The target was a CdiI immunity protein domain-containing protein from Pseudomonadota.

Target sequence: MDLIFTKDFFQSGSNRFGVLFHESSGYENFGWLADFLMDDGGVGVKHLLEMSETLLKEILEEVPNGSEVEQYREHFGVIVGKEMTKIDSLLTDEIVVVMPTEIVIKKLKECIEFIKNNYADEL

Starting nanobody, numbered sequentially along the chain: QWQLVESGGGLVQAGGSLRLSCTASGFTFPIVYMGWYRQTAGNEREWVALIYINGGTMYADSVKGRFTISRDNAKNTVYLQMNSLKPEDTAVYYCTAVVLDKDTGEVTQYWGQGTPVTVSS

Predicted complex (target, then binder):
């Protein structure tokens, strides 16, 4: 079931942040979440962290009150509701996956912690 | 008209097992996933497990390694095998089905009537 956060996306030693998933865990569904989480618009890990922390803050503050929270990155967006989150492909203008919001919150927190722990010099 | 028909609840001693079933029928749009939530008195429903139509599964941390969700495609039925049950697993378990209207992006979550599970010490 797990996403894998890495510094060596594409090749060993690259120091490039990426998100992978285990093939046996429902490939299409976790693949879309992985793609959203690493969508930095080509800007870099500092910007990705800022977007991710902003999203998490808004989710924790607004979603319990019944509001939906949205964030649109370069290729993907999310629409976060109290119980369920939709991931939107901006390339196809389609909702590509729906999943429980608590999974998104958990993985977003893990992504943020990984970046902080592994890219501190770049923040 | 859509239906979610669930069964399999009851009373069991701690350490025991139960298997819940939920059969879906009559849905107009394709089901994206089916799954289970549970609810204790005075609390909101808590997600337990899901299985996507393509077979991918997800579990809440509190049940990982003890619960297994599966599908029987021939019966259009999902199962929740609950092993190593603990008193804190005591709840009403609700089957759910989630449907996405791809044309509008609307997501609708449908609920069964609930199946009580009691785990005694």
């Amino acid at each position: 079931m797990d996403l894998i956060f890495t510094k060596d996306f594409f090749q060993s030693g690259s120091n490039r942040f990426g998100v992978l998933f285990h093939e046996s865990s429902g490939y299409e569904n976790f693949g879309w979440l992985a793609d959203f989480l690493m969508d930095d618009g080509g800007v870099g890990v500092k910007h990705l962290l800022e977007m991710s922390e902003t999203l998490l803050k808004e989710i924790l503050e607004e979603v319990p009150n019944g509001s939906e929270v949205e964030q649109y990155r370069e290729h993907f967006g999310v629409i976060v509701g109290k119980e369920m989150t939709k991931i939107d492909s901006l390339l196809t203008d389609e909702i590509v996956v729906v999943m429980p919001t608590e999974i998104v919150i958990k993985k977003l927190k893990e992504c943020i912690e990984f970046i902080k722990n592994n890219y501190a010099d770049e923040l | 008209q859509w239906q979610l028909v669930e069964s399999g609840g009851g009373l069991v001693q701690a350490g025991g097992s139960l298997r819940l079933s939920c059969t879906a029928s009559g849905f107009t749009f394709p089901i994206v996933y089916m799954g289970w939530y549970r609810q204790t008195a005075g609390n909101e429903r808590e997600w337990v497990a899901l299985i996507y139509i393509n077979g991918g599964t997800m579990y809440a941390d509190s049940v990982k390694g003890r619960f297994t969700i599966s599908r029987d495609n021939a019966k259009n039925t999902v199962y929740l095998q609950m092993n190593s049950l603990k008193p804190e697993d005591t709840a009403v378990y609700y089957c759910t089905a989630v449907v996405l209207d791809k044309d509008t992006g609307e997501v609708t979550q449908y609920w069964g009537q609930g199946t009580p599970v009691t785990v005694s010490s």

Every structure and binding outcome here was computed rather than measured.

The first step was N54L+G56S in the binder's CDR2, and predicted binding went sharply downward. N54 had hydrogen-bonded to target E28, while G56 grazed target S25 and G26. The variant could not be placed reliably on the target, and neither swap could be blamed alone. The start remained the parent sequence, the best design so far.

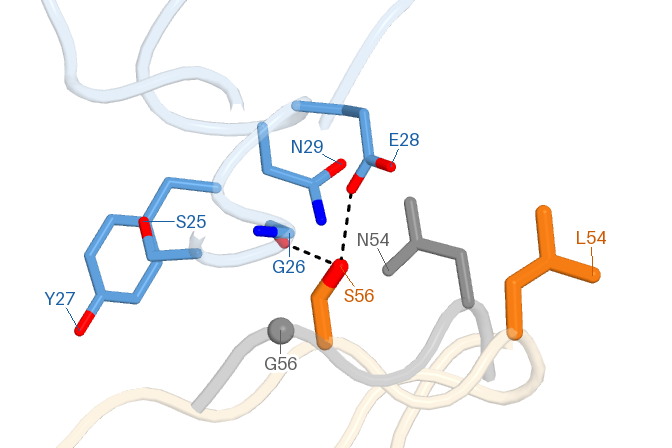
N54L+G56S beside target S25, G26 and E28, with old side chains gray, new ones orange and target residues blue. These views use one predicted model apiece and draw its polar contacts as dashes; the discussion ignores those that don't recur across predictions.

Next came Y33I+V98Q; binding fell steeply, per the model. Binder Y33, in CDR1, had rested on target V98, and the binder's own V98, in CDR3, on target M84. No dependable complex emerged, perhaps because both hydrophobic contacts were disturbed at once.

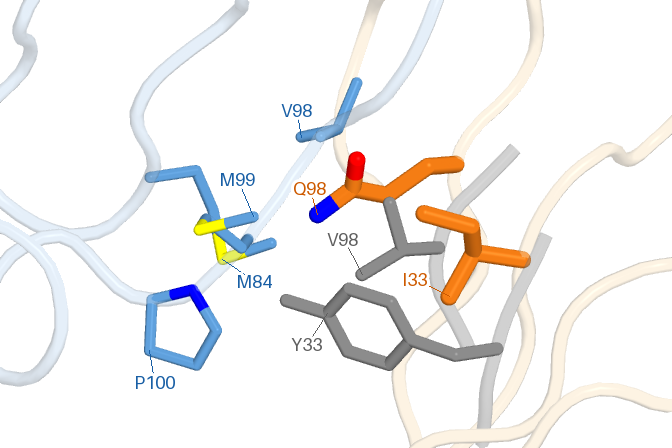
Y33I+V98Q with target M84, V98, M99 and P100.

The Y52S+L100Y variant looked, in prediction, like a far worse binder than the parent sequence. Y52 in CDR2 had lain against target N29 and V97 and hydrogen-bonded to the backbone of target V98, while L100 in CDR3 met target I95. Where the new side chains sat was uncertain, and their effects could not be separated.

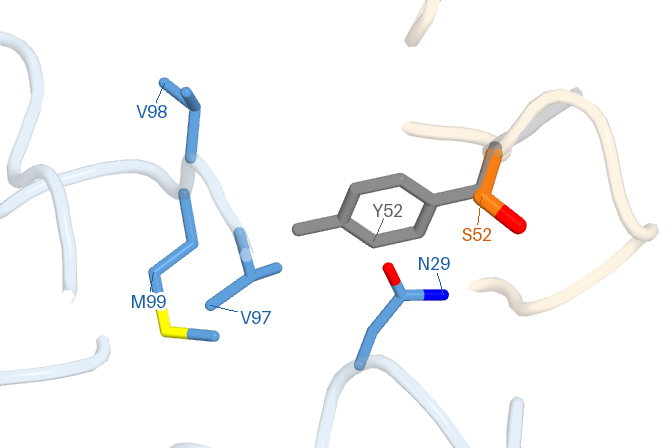
Y52S laid onto the parent's pose, near target N29, V97 and V98.

M58I+G105R versus the parent sequence: about equivalent in predicted binding, so neither swap was kept. In CDR2, I58 touched target F30 and I103 as methionine had. In CDR3, R105 retained glycine's backbone hydrogen bond to target K86, adding salt bridges to target D88 and D93 and contact with I95. Elsewhere, binder N54 gained target G26 and binder W47 lost target E102. The added contacts brought no net benefit.

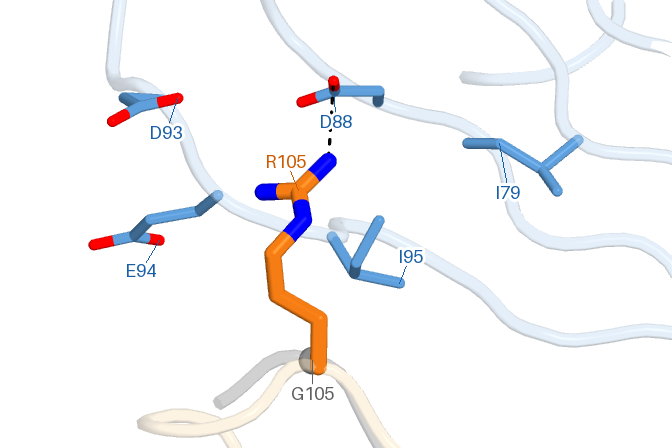
G105R with target D88, D93 and I95.

For T57R+V107T, the computed direction of binding was essentially flat, and the parent sequence stayed. Binder position 57 in CDR2 had no consistent partner before or after. In CDR3, T107 kept valine's contacts with target K86 and V98 but lost M84. Threonine's similar shape may have made it tolerable.

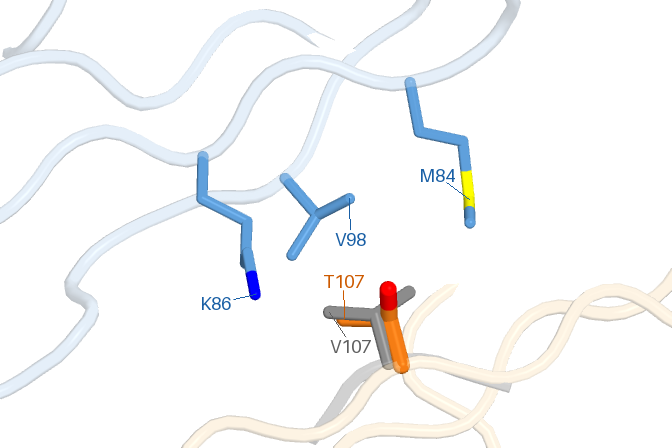
V107T with target M84, K86 and V98.

V98W was tried alone; modelled binding dropped heavily. The binder's valine had fitted against target M84, whereas tryptophan left no trustworthy arrangement. Its double ring was probably too bulky for that spot.

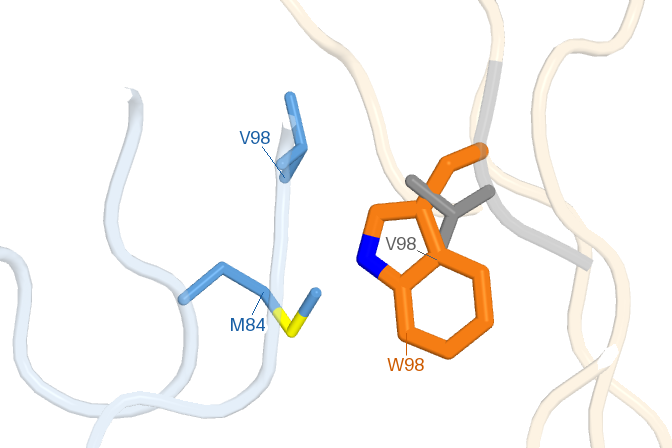
Binder V98W with target M84 and V98.

The Y52G variant looked like a much poorer binder than the parent sequence in the calculation. Glycine removed the side chain that had met target N29, V97 and the V98 backbone, and the binder's placement became uncertain. That suggested the tyrosine was an anchor.

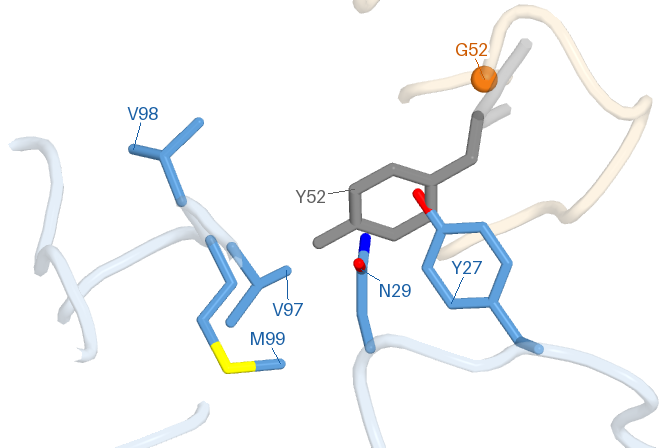
Y52G with target Y27, N29, V97 and V98.

Y52R+M58Y against the parent sequence: far weaker, as predicted binding went. A flexible, charged chain replaced the binder's ring beside target V97, and a rigid ring replaced its methionine beside target F30 and I103. Either could have hurt, and no reliable structure told them apart.

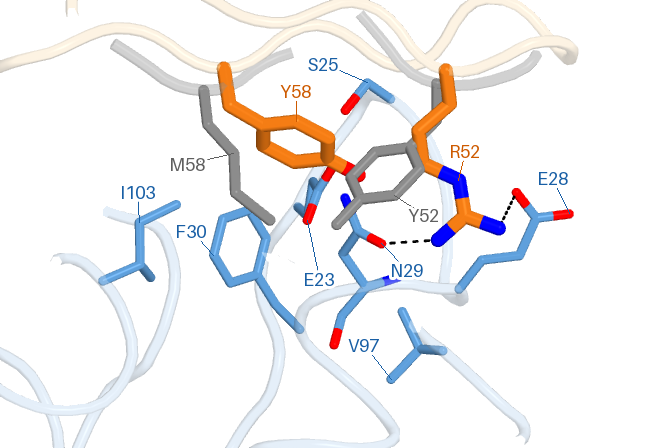
Y52R+M58Y with target N29, F30, V97 and I103.

With G56H, expected binding headed steeply downward. The binder's glycine had only brushed target S25 and G26, yet histidine yielded no convincing complex. The loop may have needed glycine's small size or backbone freedom, which would also fit the earlier pair containing G56S.

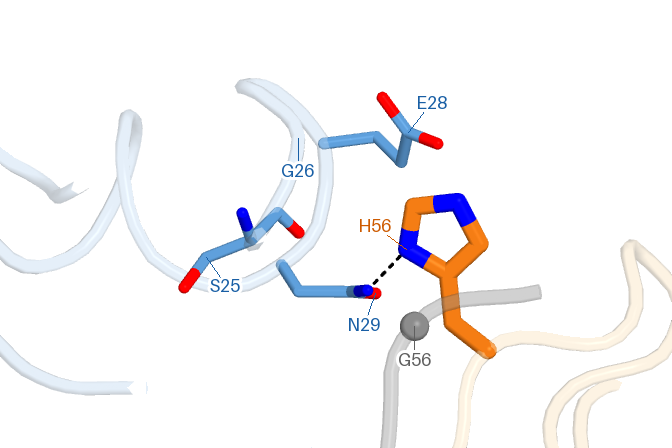
G56H with target S25, G26, E28 and N29.

The next step tried Y52A+M58W; binding plunged, per the model. It stripped the binder's ring from target N29 and V97 while adding bulk near target F30 and I103. The new contacts were unresolved, as was tryptophan's share of the loss.

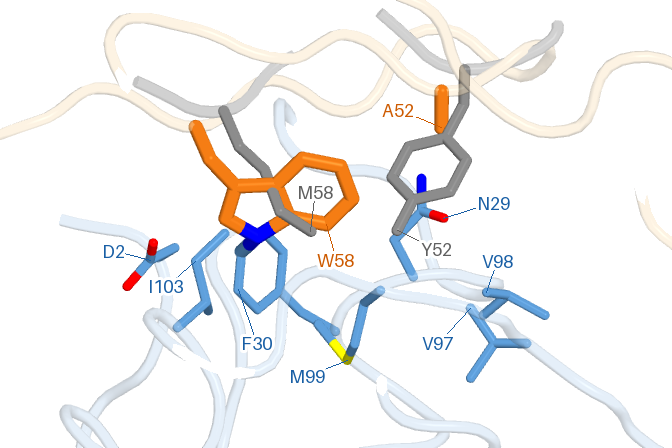
Y52A+M58W with target N29, F30, V97 and I103.

Y52A by itself looked like a far worse predicted binder than the parent sequence, again with no settled placement. So the loss did not require M58W. A methyl group presumably could not replace tyrosine's broad contact with target N29 and V97 or its hydrogen bond.

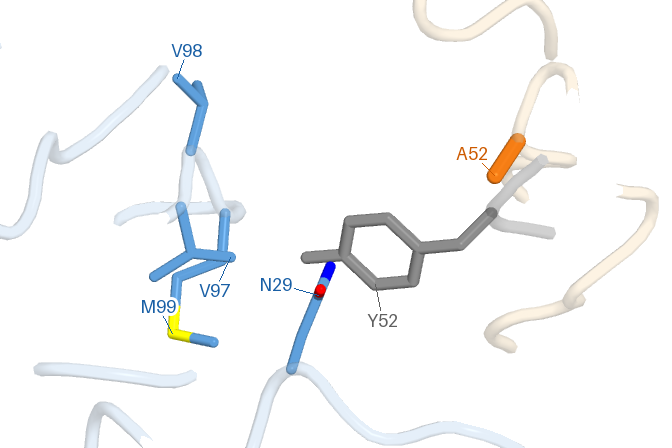
Y52A with target N29, V97, V98 and M99.

N54D versus the parent sequence: stronger in the model, and it became the new parent. The binder's asparagine had hydrogen-bonded to target E28, whereas aspartate merely skimmed target N29. The contacts did not explain the gain, though that hydrogen bond was evidently dispensable.

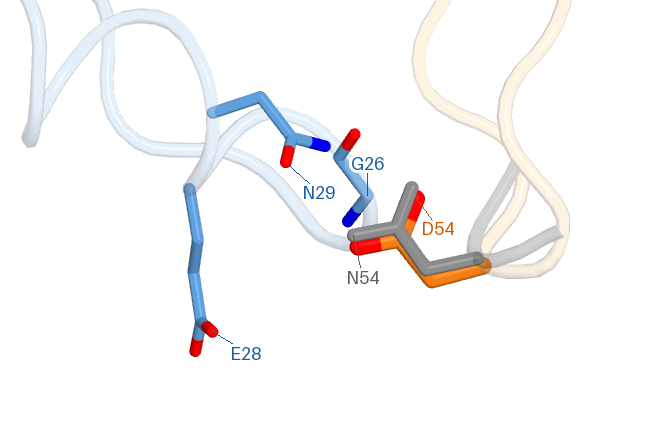
N54D with target G26, E28 and N29.

For V98E on that background, the predicted direction of binding was sharply downward. Binder valine's contact with target M84 gave way to an uncertain complex. Burying a charge against methionine was probably costly; together with the glutamine and tryptophan variants, this pointed to a need for something compact and nonpolar.

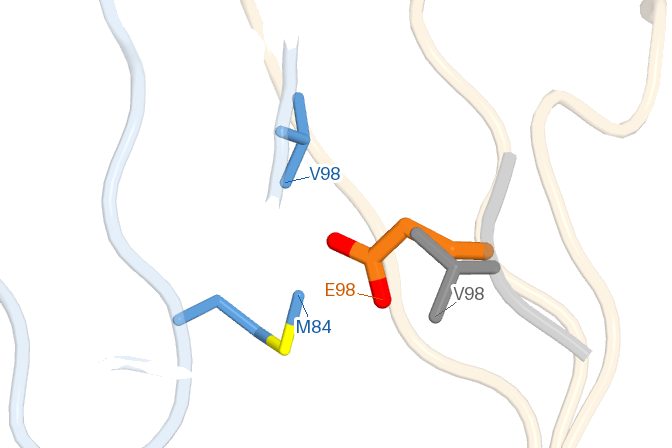
Binder V98E with target M84 and V98.

Then V99T+G105R was tried; binding rose, per the model, and both swaps joined N54D in the parent sequence. Binder position 99 in CDR3 made no lasting target contact either way. R105 kept the backbone hydrogen bond to target K86, formed salt bridges with target D88 and D93, hydrogen-bonded to the D93 backbone and lay along I95. Binder M58 also reached target N29. Arginine suited this acidic patch, but it had brought no gain alongside M58I, so the credit belonged to the pair.

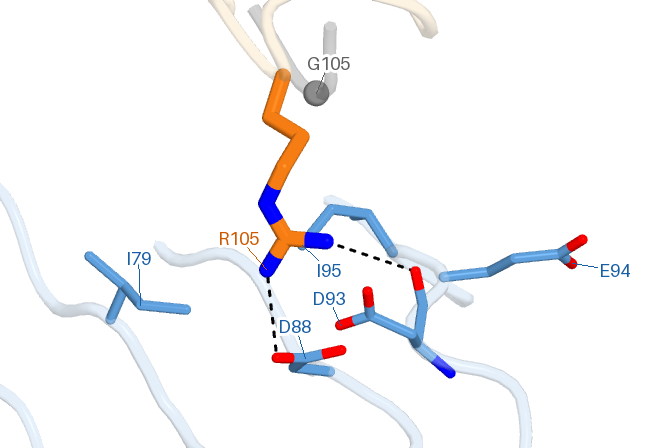
G105R with target D88, D93, E94 and I95.

The R105Y variant looked like a worse binder than the parent sequence by computation. Tyrosine preserved the hydrogen bonds to target K86 and D93 and the contact with I95, but lost the salt bridges to D88 and D93. That implied the positive charge mattered, and arginine stayed.

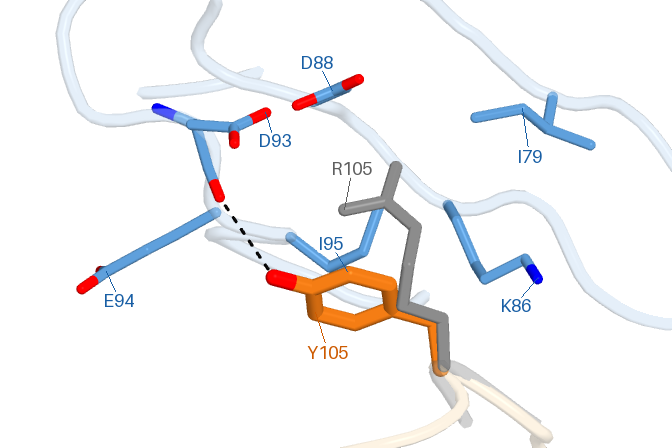
R105Y with target K86, D88, D93 and I95.

G55M against the parent sequence: weaker by prediction. The binder's CDR2 glycine had lightly touched target Y27, and methionine found no regular partner. The contacts offered little explanation, though the loop's shape may have depended on glycine.

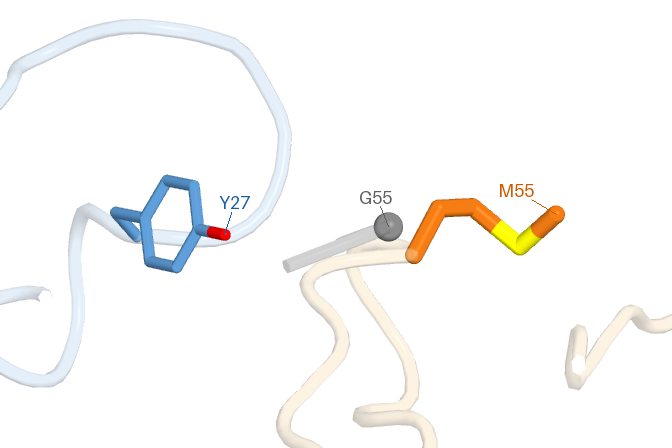
G55M with target Y27.

With Y33F, computed binding moved upward, and the swap was carried forward. In the parent sequence, binder Y33 leaned on target M84 and V98; phenylalanine kept both and added target P100. Shedding the hydroxyl probably let the ring settle better into this nonpolar patch.

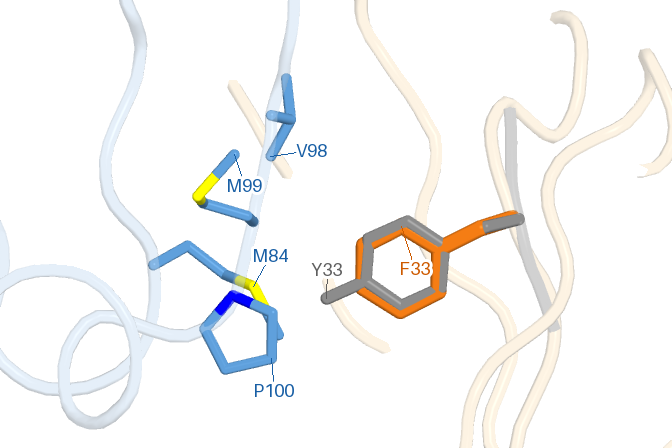
Y33F with target M84, V98, M99 and P100.

F33V was then tried; modelled binding dropped, and phenylalanine stayed. Valine only grazed target M84 and lost target V98 and P100. Binder Y37 and W111 picked up target E83, and binder M58 reached target M99, but binder R105 lost its backbone bond to target K86 and binder V107 left target M84. The interface seemed to shift without the ring's support.

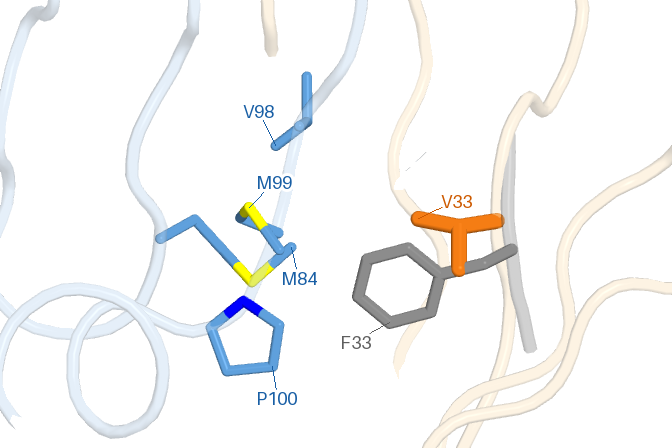
F33V with target M84, V98, M99 and P100.

The best design overall carried Y33F+N54D+V99T+G105R. It was predicted to bind far better than the start, with moderate confidence in its modelled interface.

Its sequence: QWQLVESGGGLVQAGGSLRLSCTASGFTFPIVFMGWYRQTAGNEREWVALIYIDGGTMYADSVKGRFTISRDNAKNTVYLQMNSLKPEDTAVYYCTAVTLDKDTREVTQYWGQGTPVTVSS

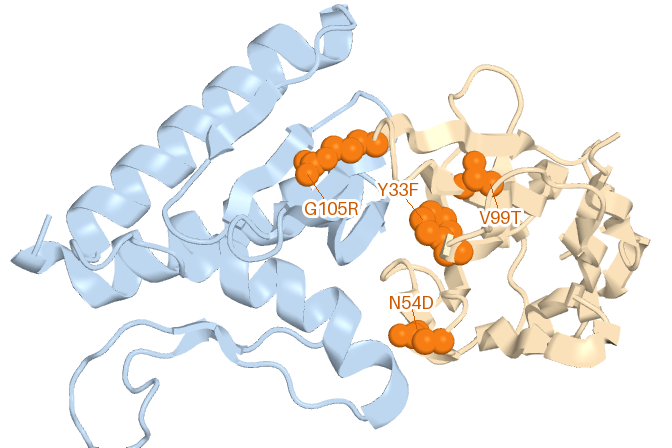
The whole final complex, with the target pale blue, the binder pale orange and the side chains of Y33F+N54D+V99T+G105R as orange spheres.

So what did this target want from a binder? The predictions favored nonpolar cover for target M84, V98 and P100: an aromatic ring at binder position 33, preferably phenylalanine, and a compact valine at binder 98. They favored tyrosine at binder 52, reaching the target's backbone, and arginine at 105, facing target D88 and D93. Aspartate at binder 54 helped for unclear reasons, and threonine at 99 was tested only alongside that arginine.

Around this core, binder M58, L100 and V107 supplied further packing. The binder's framework also took part, though it was never varied: W47 and L50 met target P100, while D61 and K64 formed salt bridges with target K106 and D2, respectively.

On the binder, the predictions argued against replacing Y52, shrinking the ring at 33, putting bulk or charge at 98, giving up the positive charge at 105, or placing large side chains where glycines 55 and 56 sat.